# A minibinder against the molybdopterin synthase sulfur carrier subunit

Target, the bacterial sulfur carrier subunit: MQVNIKLFGVLRQYLPAGSGFNSCQLTTTEHPLLNEVLAMLPIPDDKAYLVILNDEKINRQEYASTQIKENDEVVLLPPIKGG

Starting binder, 67 residues: NAAARLRSARYLLKAFIILTGMATVMTDEFVALAREIYEDLLQSDSSRVRERAEYHFEKVLRRRAAQ

Backbone model:
């Protein structure tokens, strides 16, 4: 199945070769978990980021229990520094 | 296709509205990130998506100016 990924800010350095400016499409097995999709990107384990699946922020403890559906959009953002 | 791109743009717009509403301090880093998302939303074929993106980004700039 296909999963749409957008990376913003400094995270764009982890886009696969041949990607668009801030986006790529990953080919996955059917019904992957969010943590499995994220593992397909070469983001260092100590790099902090926020994940938005469609229009919902997903906390890290939910990555391994969040199932991705076809045509979902996964957006990765640098952390927001609120104060 | 065009329908999928519109759906993706609408999702990103909702995420943008949520993130700009969650931020309490308009740091340089946050404004730069918000601008990057805003510019991506401006590529939408939907005038509604573009207009809403502009409205919310203007709020970020006004809040930056007020702090």
């Amino acid at each position: 199945m296909q999963v749409n990924i957008k990376l913003f800010g400094v995270l764009r350095q982890y886009l696969p070769a041949g990607s668009g400016f801030n986006s790529c499409q990953l080919t996955t097995t059917e019904h992957p978990l969010l943590n499995e999709v994220l593992a397909m990107l070469p983001i260092p384990d100590d790099k902090a980021y926020l994940v938005i699946l469609n229009d919902e922020k997903i906390n890290r403890q939910e990555y391994a229990s969040t199932q991705i559906k076809e045509n979902d959009e996964v957006v990765l953002l640098p952390p927001i520094k609120g104060g | 296709n065009a329908a999928a791109r519109l759906r993706s743009a609408r999702y990103l717009l909702k995420a943008f509205i949520i993130l700009t509403g969650m931020a309490t301090v308009m740091t340089d880093e946050f404004v730069a990130l918000a601008r990057e998302i805003y510019e991506d939303l401006l590529q939408s074929d939907s005038s509604r998506v573009r207009e809403r993106a502009e409205y919310h980004f203007e709020k970020v700039l006004r809040r930056r100016a007020a702090q």

The site combined a hydrophobic patch (target F8, I52, L77, P78 and I80) with polar side chains. Binder helix 1 met target N54, D55 and E73, while helix 2 met target K6, R12 and N22.

All structures and binding changes were computed, and none was confirmed by measurement. Each design was made from the best so far, called the parent. Residues belong to the binder unless marked as the target's.

## K14Q and D40P

K14 in helix 1 formed a salt bridge with target D55. D40 in helix 2 paired with target K6 and hydrogen-bonded to target N22. With K14Q and D40P, predicted affinity fell sharply, and no reliable pose emerged. Losing both charges probably hurt, and proline may also have distorted the helix.

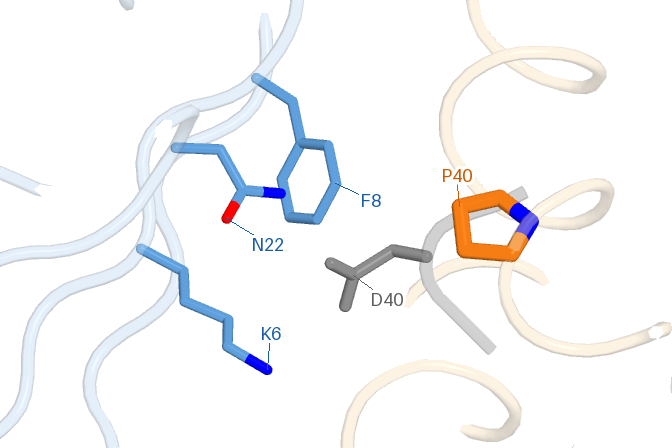
D40P beside target K6, F8 and N22, with the old side chain gray, the new one orange and target residues blue. These views use one predicted model apiece and draw its polar contacts as dashes; the text counts only contacts that most of the models share.

## Y11R, T24K and V25F

Y11 in helix 1 rested against target N54. In the following loop, T24 hydrogen-bonded to the backbone of target G82, and V25 grazed the target's tail. The design was annotated as affinity-enhancing in the prediction and became the parent. R11 retained the packing and added a hydrogen bond to the backbone of target N71. K24 lost the loop's bond, but F25 lay against target G82 and G83. Either gain could explain the result.

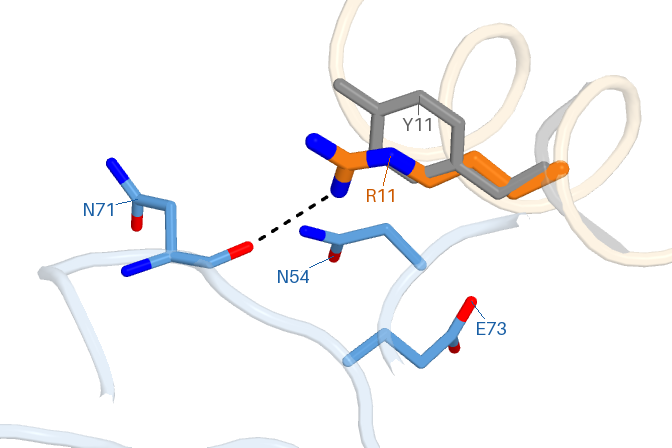
Y11R with target N54, N71 and E73.

## M22W, L33W and E36N

M22 in helix 1 touched target K57. In helix 2, L33 contacted target F8 and P78, and E36 engaged target F8, G9 and R12. Upon these replacements, the complex was predicted to form far less readily. Its geometry was uncertain, but crowding by tryptophan or loss of the salt bridge to target R12 were plausible causes.

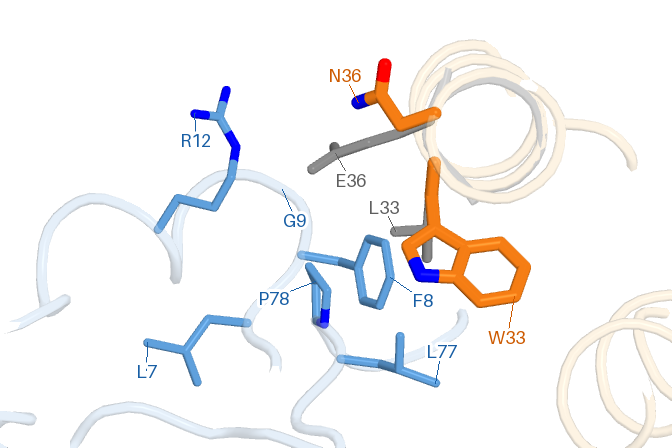
E36N and L33W overlaid on the parent's pose, near target F8, R12 and P78.

## R11T and L33E

R11 held target N54 and N71, while L33 covered target F8 and P78. With R11T and L33E, modelled affinity dropped steeply, leaving no dependable pose. Threonine probably lacked arginine's reach, and glutamate would have brought charge onto a hydrophobic surface.

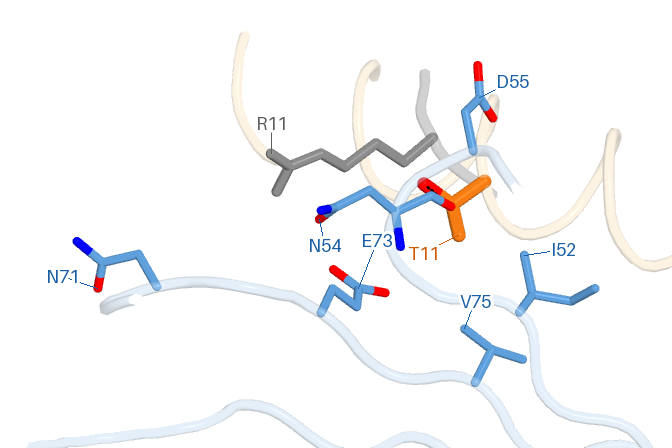
R11T among target N54, D55 and N71.

## I18L, A32E and L42A

I18 in helix 1 brushed target D55, whereas A32 and L42 in helix 2 had no lasting contacts. The design was predicted to be affinity-enhancing and was carried forward. L18 lightly touched target I52 and K57, and the other two stayed off the interface. These contacts did not explain the gain.

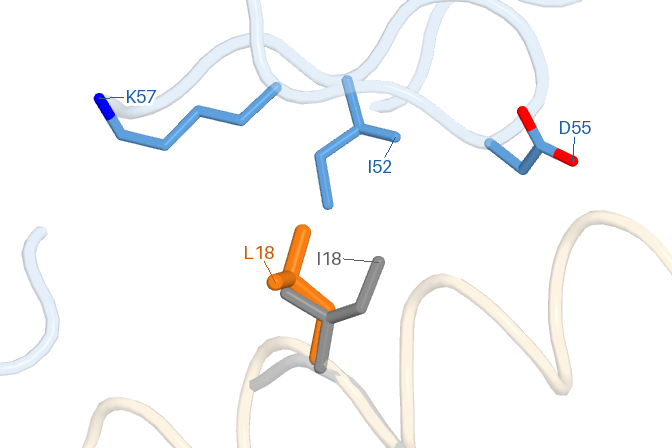
I18L with target I52, D55 and K57.

## R11Y and K14R

R11 hydrogen-bonded to target N54 and N71, and K14 paired with target D55. Upon R11Y and K14R, the modelled complex formed much less readily. R14 kept the salt bridge, while Y11 leaned on target N54 and D55 without either hydrogen bond, making position 11 the likelier cause.

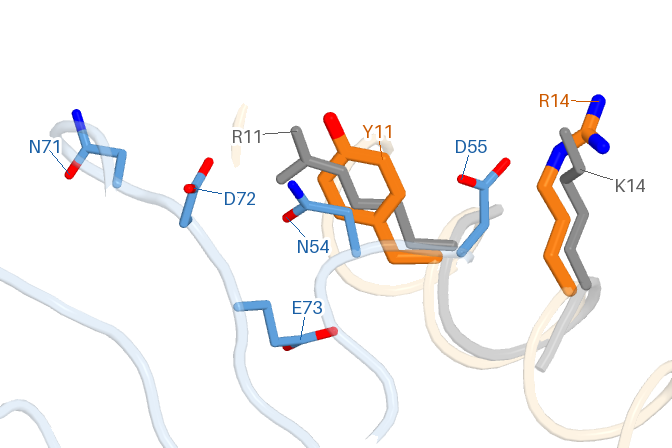
R11Y and K14R near target N54, D55 and N71.

## T27Q, E29D and I37W

Loop residue T27 touched target G83. In helix 2, E29 had no steady partner and I37 sat against target F8. With the three replacements, computed affinity fell. The binder adopted a different pose in which none of the new residues held contact, perhaps because tryptophan was too large beside target F8.

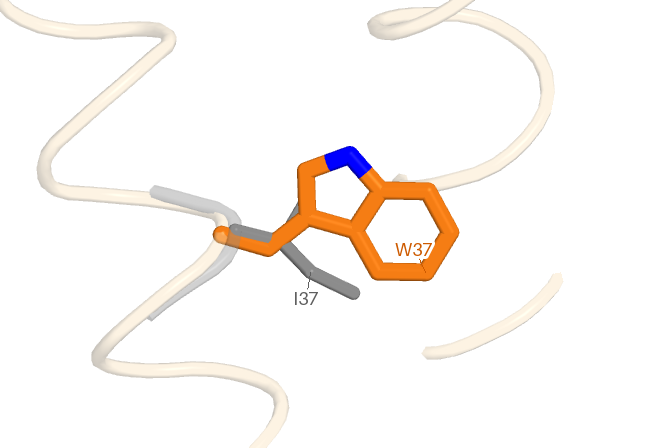
I37W, with the parent overlaid on this design's pose.

## A15I, E29L and L33V

A15 in helix 1 met target I52, L33 met target F8 and P78, and E29 was free. The prediction marked this design as affinity-lowering. The pose changed, leaving all three positions without stable contacts. Extra bulk at 15 or shorter reach at 33 may have spoiled the fit.

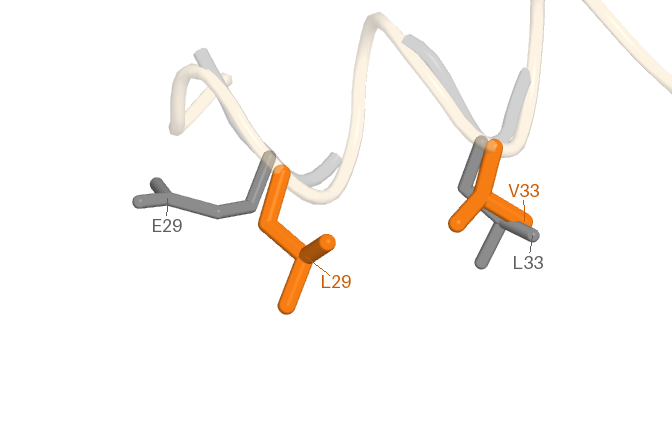
L33V and E29L, with the parent overlaid on this design's pose.

## R11Y, D40E and F57W

R11 bonded to target N54 and N71, D40 contacted target K6, F8 and N22, and F57 in helix 3 had no steady partner. Upon replacement, the complex was expected to form far less readily. Y11 kept target N54 but lost target N71, and E40 kept both polar contacts but lost target F8. W57 remained unengaged, and M22 left target K57. The missing backbone bond may have mattered, though it was not isolated.

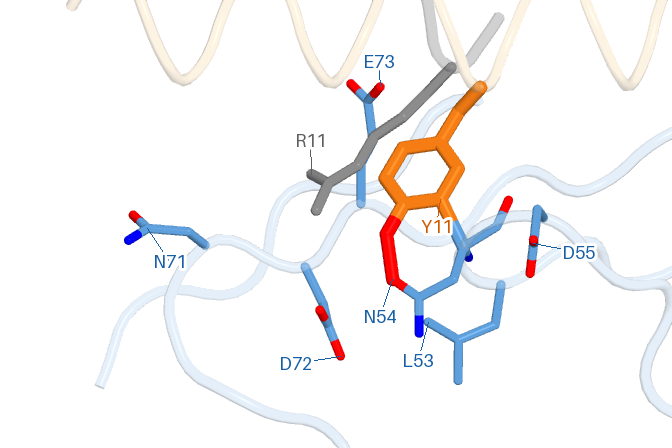
R11Y beside target N54, D55 and N71.

## L19A, L33F and E36P

L19 in helix 1 lay against target L77 and I80, while L33 and E36 shared target F8. With L19A, L33F and E36P, predicted affinity fell greatly, and the binder could not be placed reliably. Alanine probably removed hydrophobic packing, while proline would both strain helix 2 and forfeit the bridge to target R12.

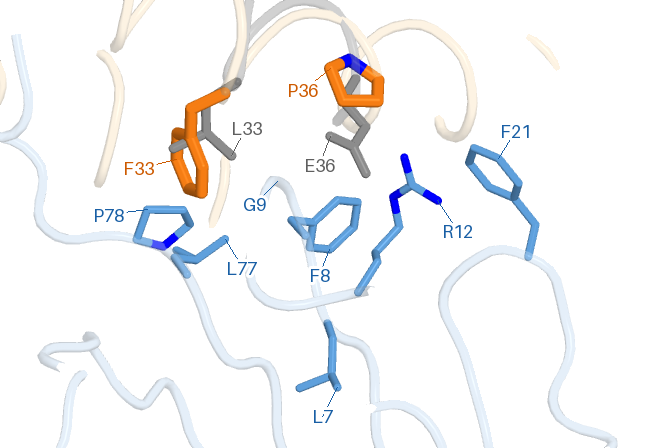
E36P and L33F overlaid on the parent's pose, near target F8, R12 and P78.

## S8R and I37V

S8 in helix 1 hydrogen-bonded to target E73, and I37 touched target F8. The design was annotated as strongly affinity-lowering in the model. V37 kept its contact, but R8 only grazed target N4 and E73. R11 also lost its bond to target N71 and L19 lost target L77, suggesting that the long arginine displaced helix 1.

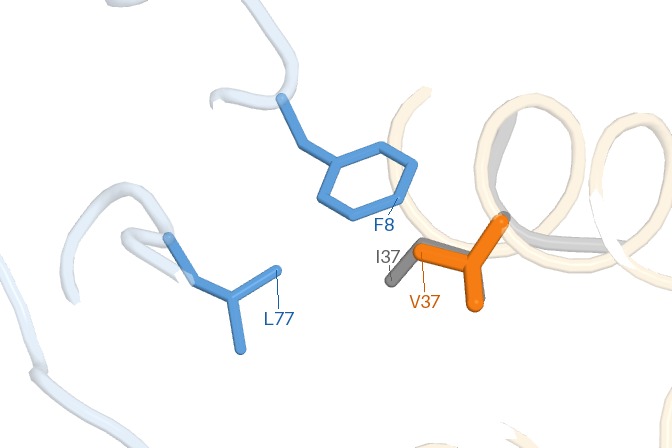
I37V with target F8 and L77.

## A3K and F16L

Neither A3 nor F16, both in helix 1, contacted the target consistently. Upon A3K and F16L, the predicted complex formed more readily, and this became the parent. The new residues also stayed off the target, but L33 gained contact with target L77. The effect was presumably indirect, perhaps through repacking within the binder.

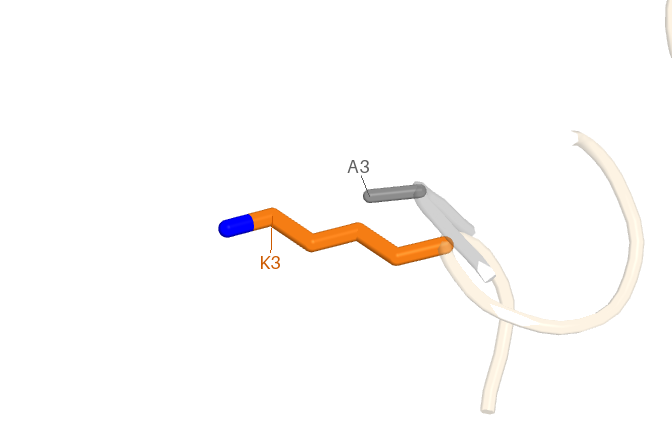
A3K, with no target residue near enough to draw.

## R11M and A23R

R11 bonded to target N54 and N71, and loop residue A23 skimmed target I80. With R11M and A23R, modelled affinity declined. In a shifted pose, M11 met target I52 and D55, and R23 had no stable partner. R10 took over the salt bridge to target D55 from K14, and L19 lost target L77. R11 had probably helped hold helix 1 in register.

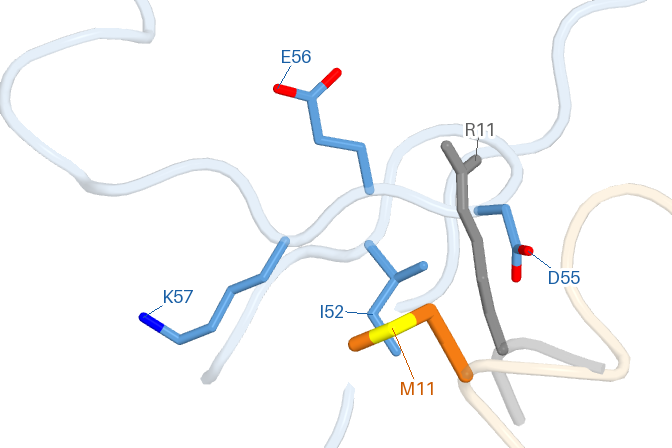
R11M near target I52, D55 and K57, with the parent overlaid.

## S8K and F25L

S8 bonded to target E73, while F25 lightly touched target K81 and G82. This design was predicted to be strongly affinity-lowering and gave no trustworthy pose. Like S8R, it suggested that a long basic side chain fitted poorly at position 8, despite the nearby acid.

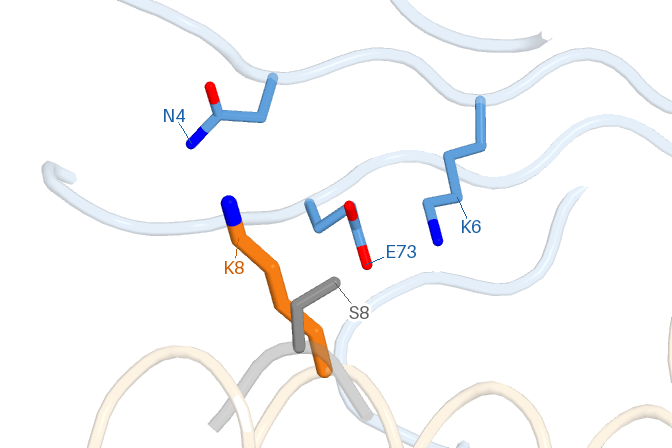
S8K with target N4, K6 and E73.

## A15T and D40E

A15 just reached target I52, and D40 engaged target K6 and N22. Upon A15T and D40E, the modelled complex formed more readily, and both were carried forward. E40 preserved the salt bridge and hydrogen bond, while T15 brushed target I52, N54, D55 and L77. Threonine may have filled a small gap, or glutamate may have reached its partners more comfortably.

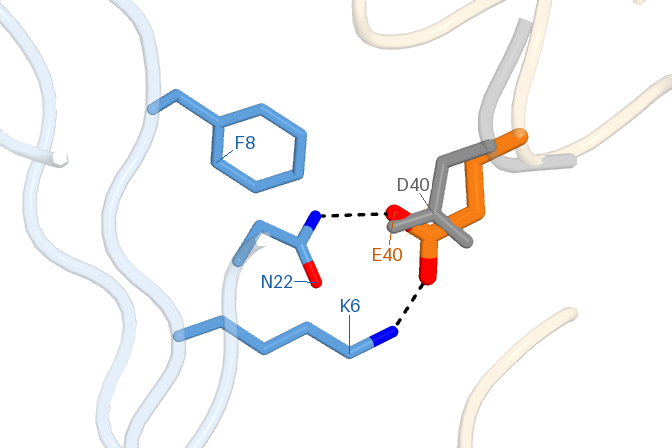
D40E with target K6, F8 and N22.

## R11Y, F25V and F30L

R11 held target N54 and N71, F25 grazed target G82, and F30 in helix 2 covered target I80. With these replacements, computed affinity fell sharply. The pose shifted, moving Y11 to target I52, D55, K57 and L77. V25 and L30 held no contacts, and K14 lost its salt bridge, again consistent with R11 positioning the helix.

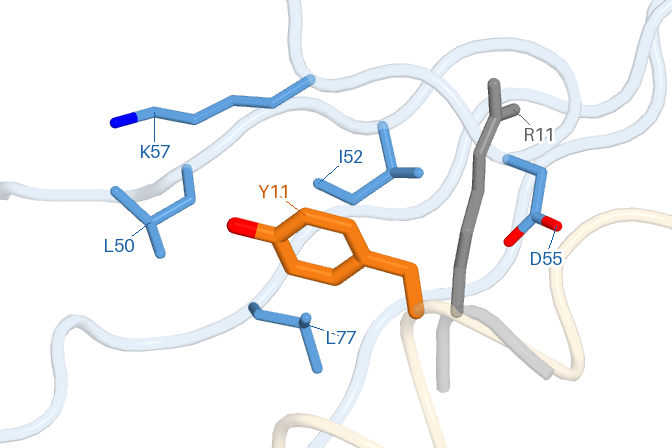
R11Y near target I52, D55, K57 and L77, with the parent overlaid.

## K14H, K24S and F25Q

K14 paired with target D55, while K24 and F25 skimmed target G82. The design was predicted to be roughly affinity-preserving, and the parent was retained. H14 hydrogen-bonded to target D55, S24 made a backbone hydrogen bond with target K81, and Q25 grazed that residue. The new bonds may have offset the lost salt bridge.

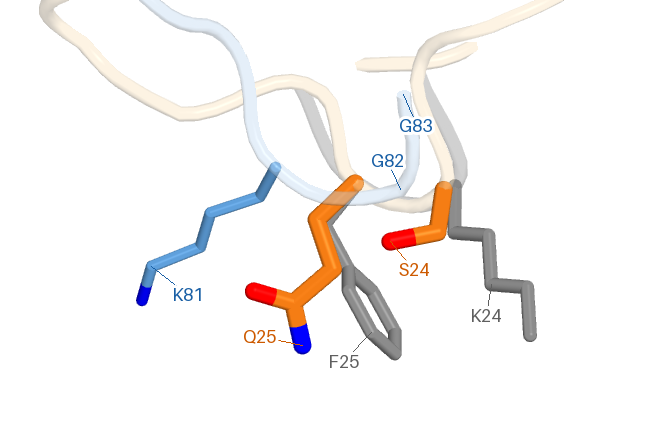
K24S and F25Q along target K81, G82 and G83.

## A23M and L33K

A23 brushed target I80, and L33 nestled among target F8, L77 and P78. Upon A23M and L33K, the complex was predicted to form far less readily, with no well-defined pose. As with glutamate, burying a charge at position 33 was the likely problem.

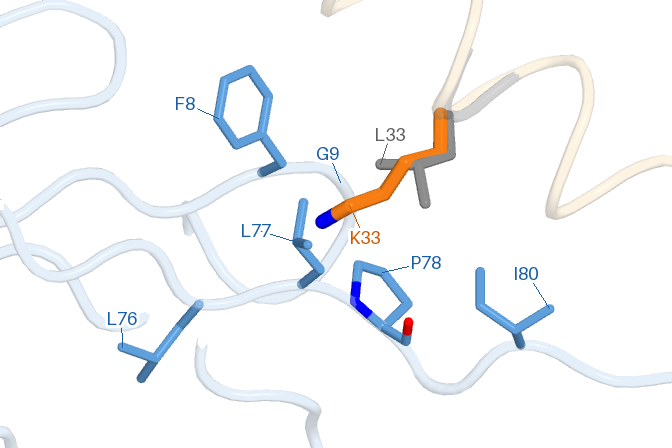
L33K overlaid on the parent's pose, near target F8, L77 and P78.

## F25L, E36Q and E40D

F25 grazed target G82, E36 paired with target R12, and E40 paired with target K6. With F25L, E36Q and E40D, predicted affinity dropped steeply, and no reliable placement emerged. Aspartate at 40 had served in earlier parents and F25 made little contact, so losing the charge at 36 seemed the likeliest cause.

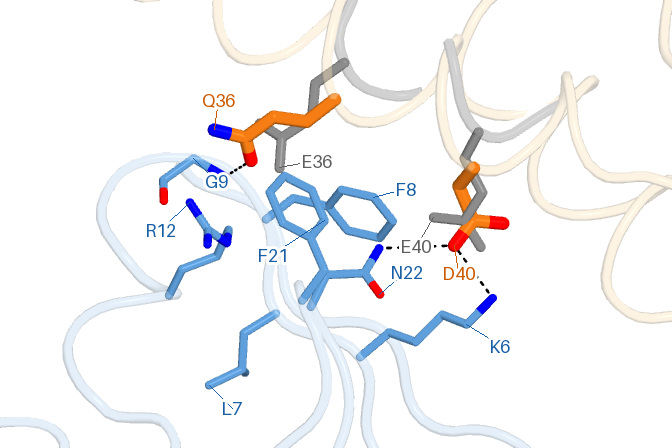
E36Q and E40D with target K6, F8, R12 and N22.

## The final design and what the target wants

The best design was the one made by A15T and D40E, which also carried A3K, Y11R, F16L, I18L, T24K, V25F, A32E and L42A. It was predicted to bind far better than the start, with a confidently modelled interface.

Final sequence: NAKARLRSARRLLKTLILLTGMAKFMTDEFVELAREIYEELAQSDSSRVRERAEYHFEKVLRRRAAQ

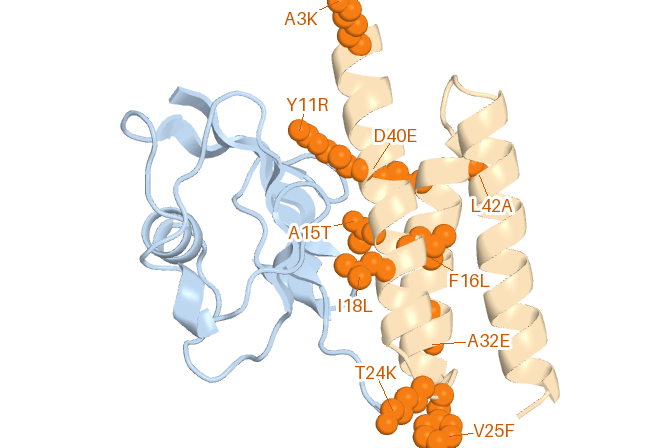
The final complex, with the target pale blue, the binder pale orange and side chains changed from the start as orange spheres.

Because replacements always came in groups, preferences at single positions are inferences. The predictions favored a hydrophobic center, with L12, L33 and I37 around target F8, and L19 and F30 over target L77 and I80. Two acids flanked it: E36 for target R12, and glutamate or aspartate at 40 for target K6 and N22.

Along helix 1, they favored a small hydrogen-bonding residue at 8 for target E73, arginine at 11 for target N54 and N71, and a partner for target D55 at 14, such as lysine or histidine. Alanine or threonine fitted at 15, and the loop at 24 and 25 tolerated some variation.

They disfavored designs with charge or altered size at 33, long basic residues at 8, tryptophan or proline on the contact face of helix 2, or the loss of R11 or E36.